# Side-chain changes in a minibinder against methyltransferase-like protein 9

The starting design is an 80-residue minibinder directed at methyltransferase-like protein 9 from Panheteroptera, possibly a single domain of it.

Target sequence: MAEVDTWFKRQYDMISCLNVLDRCDKPVSLLRQIKAALKPNAKAIIAIVLPFKPYVETGTKDNKPSEELPITGKYFEDQVTSVIEDVLEVEGFKVEAWTRLPYLCQGDLNQAYYWLHDAVFVVSLNKSLGQ

Starting binder sequence: SGRIREPRFDGNGNIFAVDSPPDPDEQIKEVLKSYVEQVREQLEEILEDSDDDEISEEEREDIKVMKKNLDEFLEVLDSN

Co-folded model of the target and the binder:
């Protein structure tokens, strides 16, 4: 938990954040720490499981995060657009590319496994306002 | 490193950072390739370890198609 605060004090040439944003307590704060920890020409790879259903094992009894990403949309493609426009661009990232990968979830009593979608983004810092 | 440890319901998430790689763009490709290979390995393990009671024949065929699509994606990454 406190280790997130420590690493953002440096800047890096690449940051990977795969399938963390729906499982952390403060995903908006994490994105801002990633932004602050990227060198001006650096890139990050960020993956988000969709449909977006945040769950935090610690904290409250209902397992809800303290911050929520404002992701909307009914279908996968709508949600990808929302991640780009309402989350990543709002926080000052430029999306260079993205792709869809399968995401395997452990099943329940009705089936052994089920499949979600993983939206994987390569991002850089938006330089239109300077850094 | 500036890695962040987080409990994983499904075991697949991670966060880490790289300082001064020889080629930052190649580092991004290597991370993506490694992640895609991990997903592909998970699919292969399901095909090898699951019996007909755990997954249907339709699900098994879907997994094979997904694995083939990942192989094609890896070929594109290796080409560029």
């Amino acid at each position: 938990m406190a280790e997130v605060d420590t690493w953002f004090k440096r800047q890096y040439d690449m940051i990977s954040c795969l399938n963390v944003l729906d499982r952390c307590d403060k995903p908006v704060s994490l994105l801002r720490q990633i932004k602050a920890a990227l060198k001006p020409n650096a890139k990050a790879i960020i993956a988000i499981v969709l449909p977006f259903k945040p769950y935090v094992e610690t904290g409250t009894k209902d397992n809800k995060p303290s911050e929520e990403l404002p992701i909307t949309g009914k279908y996968f493609e709508d949600q990808v657009t929302s991640v780009i426009e309402d989350v990543l661009e709002v926080e000052g990232f430029k999306v260079e590319a993205w792709t869809r990968l399968p995401y395997l979830c452990q099943g329940d009593l009705n089936q052994a496994y089920y499949w979600l979608h993983d939206a994987v983004f390569v991002v850089s810092l938006n330089k239109s306002l300077g850094q | 490193s500036g890695r962040i440890r987080e409990p994983r319901f499904d075991g697949n998430g991670n966060i880490f950072a790289v300082d001064s790689p020889p080629d930052p763009d190649e580092q991004i490709k290597e991370v993506l390739k490694s992640y895609v290979e991990q997903v592909r390995e998970q699919l292969e393990e399901i095909l090898e370890d699951s019996d007909d009671d755990e997954i249907s024949e339709e699900e098994r065929e879907d997994i094979k198609v997904m694995k083939k699509n990942l192989d094609e994606f890896l070929e594109v990454l290796d080409s560029n």

All structures and binding effects here are model predictions, and experiments might show otherwise.

The binder's strand, N14 to D19, pairs through backbone hydrogen bonds with target D13, M14, S16 and L18. Its first helix crosses the target's sheet, placing I28 against target M14 and I45, and Y35 against target L18 and L101. Farther along, both binder helices meet a largely hydrophobic patch of target P102, L104, Y113 and W115.

Each round alters the reference, the best design so far, and is compared with it. Changes always name binder residues.

## Round 1: N14T, V39F and I55M

Binder N14 bonds to the backbone of target L18, V39 touches target P102, and I55 touches target Y113. With these changes applied, predicted binding is roughly maintained, and the starting design remains the reference.

Binder T14 and M55 keep the old contacts. F39 also reaches target Y103 and L104, but the binder moves and loses contacts elsewhere, perhaps cancelling the gain.

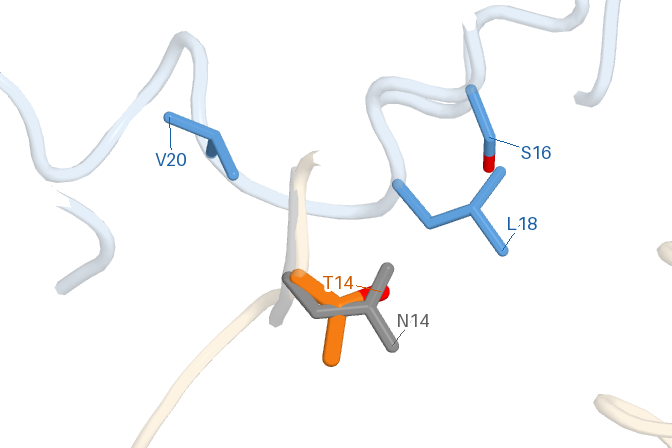
N14T beside target S16, L18 and V20, with the old side chain gray, the new one orange and target residues blue. These views use one predicted model apiece and draw its polar contacts as dashes; only those that persist from model to model count as bonds in the text.

## Round 2: G13T, N14V and I28W

Binder G13 has no stable contact, N14 pairs with target L18, and I28 nestles among target M14, K43, A44, I45 and V122. Should these changes be adopted, the target is expected to be held far more weakly.

The variant cannot be placed reliably. Tryptophan may overfill its site, or the turn before the strand may need glycine's flexibility.

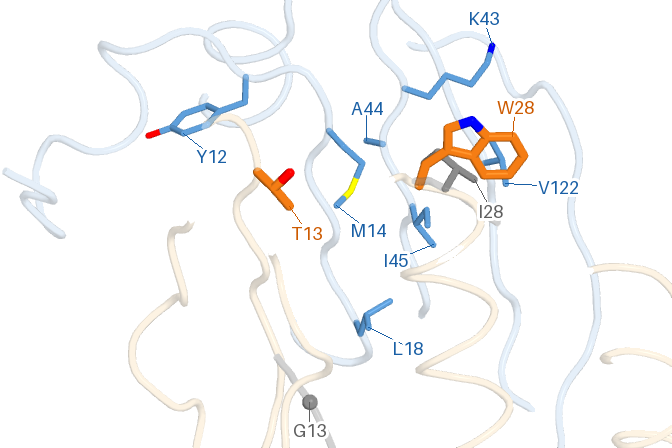
I28W and G13T with target M14, L18, K43, I45 and V122.

## Round 3: D10F, Q27F and I28V

Binder D10 grazes target R23, while Q27 and I28 both lean on target M14. These changes leave computed affinity about the same, and are not kept.

Binder F10 finds no lasting partner, and F27 stays on target M14. In a shifted arrangement, V28 retains target K43, I45 and V122, so a smaller aliphatic residue seems tolerable here.

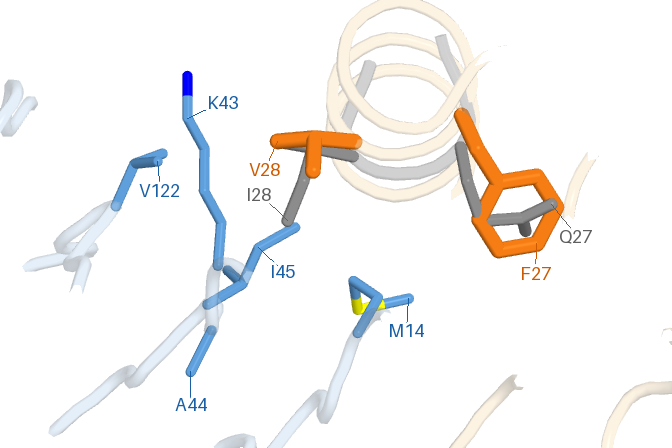
I28V and Q27F with target M14, K43, I45 and V122.

## Round 4: E6V and R8D

Binder E6 brushes target R23, and R8 has no regular partner. There is reason to expect binding that is neither stronger nor weaker, so the reference stands.

Binder V6 meets target W7 as I15 loses it, and D8 skims target V4. The loop appears to exchange hydrophobic contacts without net benefit.

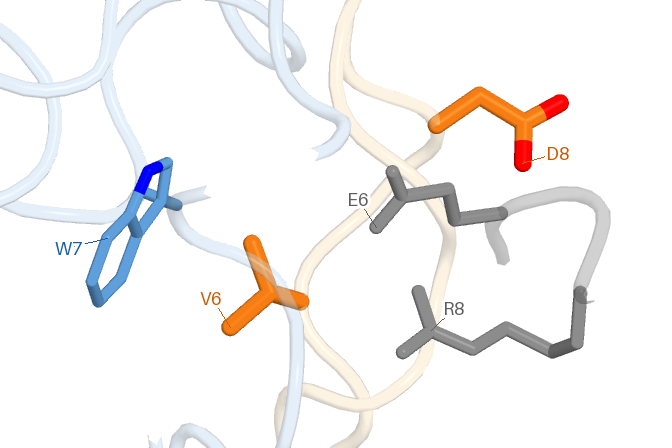
E6V and R8D near target W7, with the old binder overlaid on the new pose.

## Round 5: N12L and I46V

Binder N12 makes no sustained contact, and I46 rests on target L104 and Y113. With these changes, modelled binding holds about steady, and the reference is retained.

Binder L12 only brushes target N19. The shorter V46 keeps target Y113 but loses L104, apparently at little cost.

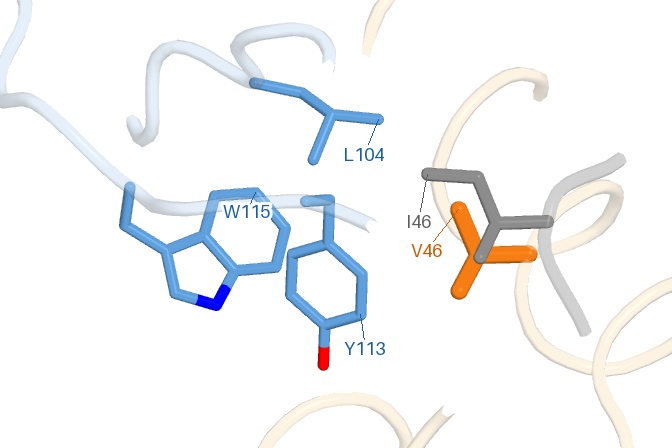
I46V with target L104, Y113 and W115.

## Round 6: L43K and I63T

Binder L43 and I63 both lie against target W115. On evaluation, the pair hurts predicted binding severely.

No dependable arrangement emerges. Charged and polar replacements probably suit the broad indole ring poorly, and may also loosen the binder's own helical packing.

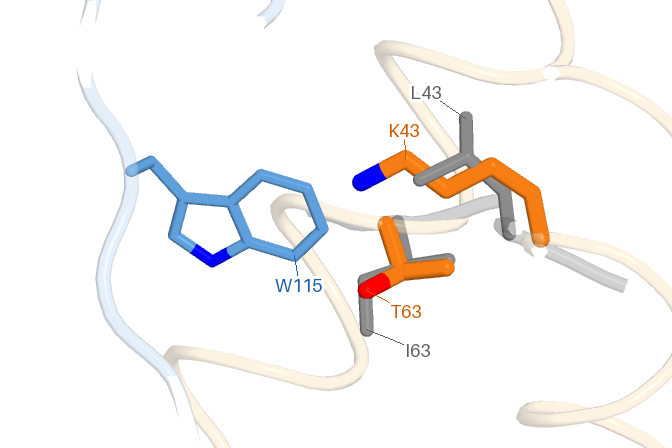
L43K and I63T near target W115, with the variant overlaid on the earlier design's pose.

## Round 7: F9H and I15G

Binder F9 has no persistent contact, whereas I15 touches target W7, C17 and L30. With both changes applied, binding is presumably reduced, according to the prediction.

Binder H9 remains unengaged, and G15 merely skirts target S16 and C17. Glycine is the likelier cause, since it removes hydrophobic packing and favors strands poorly.

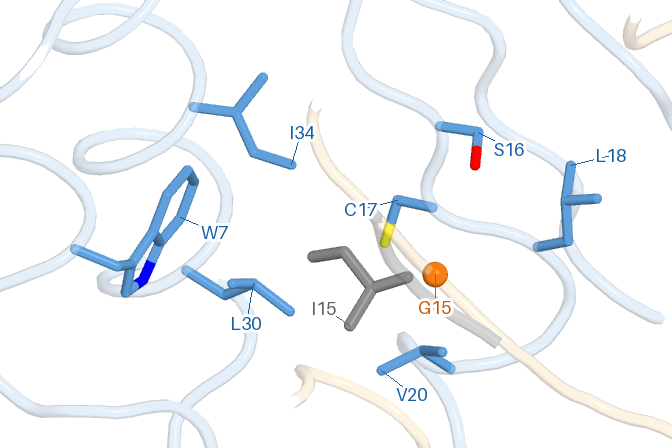
I15G with target W7, S16, C17 and L30.

## Round 8: F16L and Y35R

Binder F16 covers target M14 and S16. Binder Y35 contacts target L18, L101 and D118, and hydrogen-bonds to N19 and D118. Should these changes be adopted, the modelled hold on the target becomes much weaker.

The binder is displaced, and its L16 keeps only the backbone bond to target S16. R35 makes glancing contacts, with no salt bridge to target D118. Losing either aromatic ring could explain the decline.

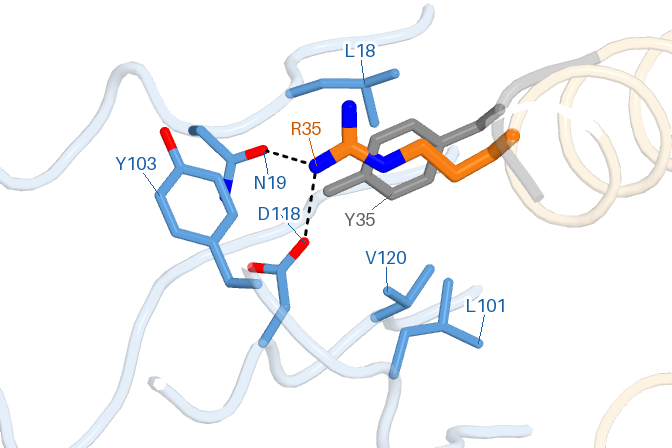
Y35R with target L18, N19, L101 and D118.

## Round 9: I4Y and Y35W

Binder I4 has no settled contact, and Y35 both packs and hydrogen-bonds in its site. These changes lower computed affinity sharply.

Binder Y4 stays unengaged. W35 keeps the packing and adds target A47 and V120, but lacks the hydrogen bonds, and binder D19 loses its salt bridge to target K39. Since arginine also lacks those bonds, the site probably needs tyrosine's combination of ring and hydroxyl.

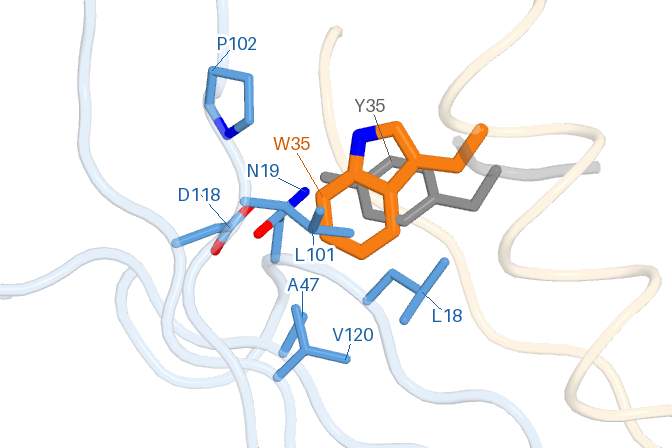
Y35W with target L18, N19, A47, L101, D118 and V120.

## Round 10: V18S and V39Y

Binder V18 bonds to the backbone of target D13 and M14 and lies against M14, while V39 touches target P102. There is reason to expect weaker binding from this pair.

Binder Y39 hydrogen-bonds to the target backbone from P102 to L104. However, S18 keeps only its backbone bonds, the binder moves, and its strand loses other contacts. Damage along the strand may outweigh the new bonds.

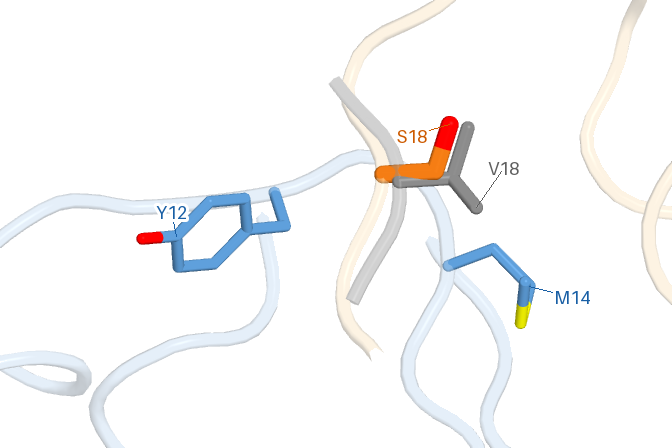
V18S with target Y12 and M14.

## Round 11: D10Q and P24I

Binder D10 lightly touches target R23, as P24 does target D13. With these changes, predicted binding improves, and the variant becomes the reference.

The binder resettles, with Q10 against target Y103 and I24 against target D13 and K43. Isoleucine may cover the aliphatic parts of those charged side chains, though either change could be responsible.

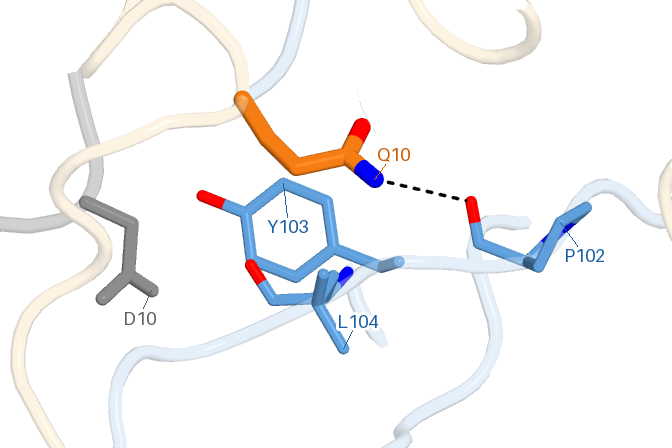
D10Q near target P102, Y103 and L104, with the old binder overlaid on the new pose.

## Round 12: E6V, R8D and L43F

In the new reference, binder E6 grazes target R23 and Y55, R8 grazes target Q106, and L43 has no consistent contact. On evaluation, these changes help predicted binding, and all are carried forward.

As the binder repositions, F43 meets target P102 and L104, V6 meets target L30, and F9 gains target V20 and R23. Binder D8 lies near the like-charged target D25. E6V and R8D were neutral in round 4, which points toward the phenylalanine, but the background differs and the credit remains uncertain.

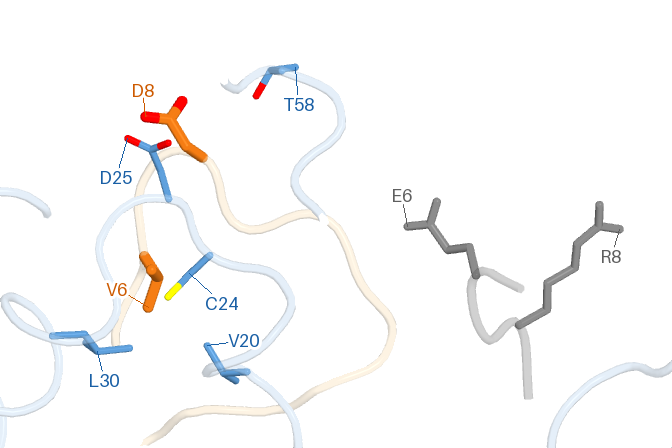
R8D and E6V with target V20, C24, D25 and L30, with the old binder overlaid on the new pose.

## Round 13: I46L and D53Y

Binder I46 contacts target L104 and Y113, and D53 has no steady partner. With these changes applied, modelled binding is reduced.

Binder L46 keeps both contacts. Y53 reaches target Y113 while binder I55 loses it, so the new ring may displace a useful contact.

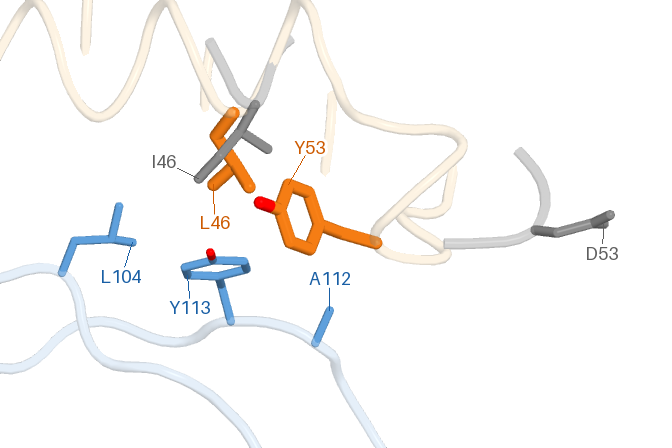
I46L and D53Y with target L104, A112 and Y113.

## Round 14: D8T and V31Y

Binder D8 sits near target D25, and V31 now only skims target M14, S16, L18 and I45. Should these changes be adopted, the target is predicted to be held far more weakly.

Binder T8 disengages, removing the like-charge pairing. Y31 presses against the residues valine skimmed and hydrogen-bonds to target S16, while binder F16 loses its packing there. The ring may crowd the strand, though the contacts do not explain so large a decline.

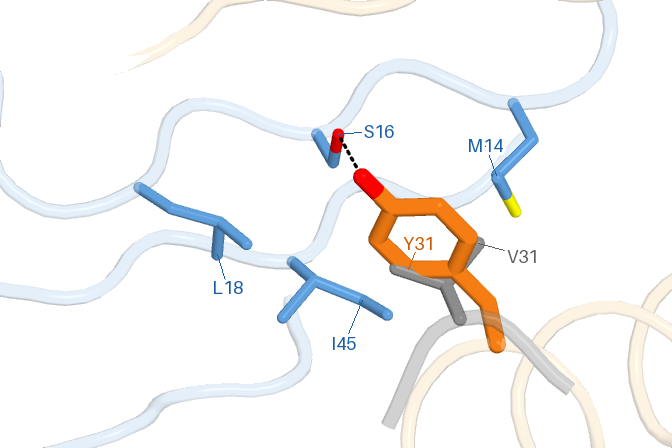
V31Y with target M14, S16, L18 and I45.

## Round 15: F43Y and I63V

Binder F43 lies against target P102 and L104, and I63 against target W115. These changes lower predicted affinity.

Both residues keep their partners, and Y43 adds target W115, so the contacts offer no explanation. Burying a hydroxyl or shortening the isoleucine could be costly.

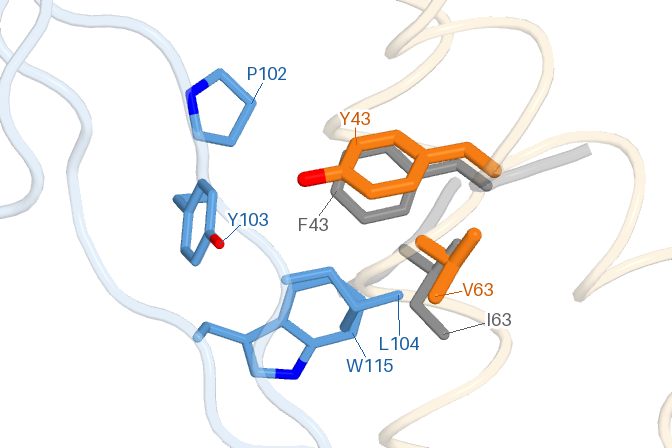
F43Y and I63V with target P102, L104 and W115.

## Round 16: R5V and P7I

Binder R5 brushes target V4 and W7, and P7 has no lasting contact. There is reason to expect these changes to weaken binding.

Binder V5 is unengaged and I7 gains target V4, but binder V6 loses target L30 and F9 loses target R23. Proline may have held the loop in a useful shape.

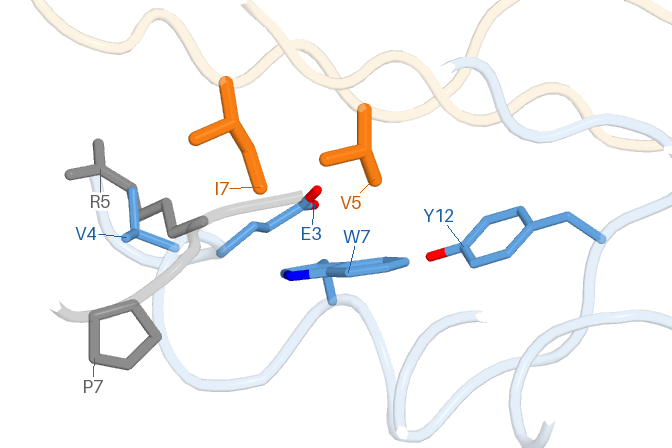
R5V and P7I with target V4, W7 and Y12, with the old binder overlaid on the new pose.

## What the target wants from a binder

The best design comes from round 12 and carries E6V, R8D, D10Q, P24I and L43F. Its interface is modelled with confidence, and its predicted binding is far better than that of the start.

Final binder sequence: SGRIRVPDFQGNGNIFAVDSPPDIDEQIKEVLKSYVEQVREQFEEILEDSDDDEISEEEREDIKVMKKNLDEFLEVLDSN

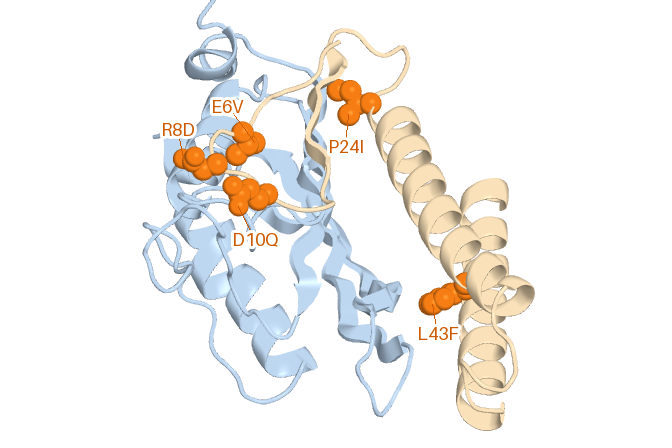
The whole final complex, with the target pale blue, the binder pale orange and the changed side chains as orange spheres.

The predictions favor a binder strand paired with target D13 to L18 and bearing hydrophobic side chains at I15, F16 and V18. On the first helix they favor aliphatic residues at 24 and 28, a small residue at 31, and tyrosine at 35 to hydrogen-bond with target N19 and D118. The target patch of P102, L104, Y113 and W115 appears to suit nonpolar partners, particularly binder F43, I46 and I63. In the opening loop, the favored design sets V6 against target L30, and F9 and Q10 beside target R23.

Although no change is tested alone, the predictions argue against stripping side chains from the strand, placing large rings at binder positions 28 or 31, replacing Y35, or adding polarity at 43 and 63. Extra contacts often bring no predicted gain when established ones are lost.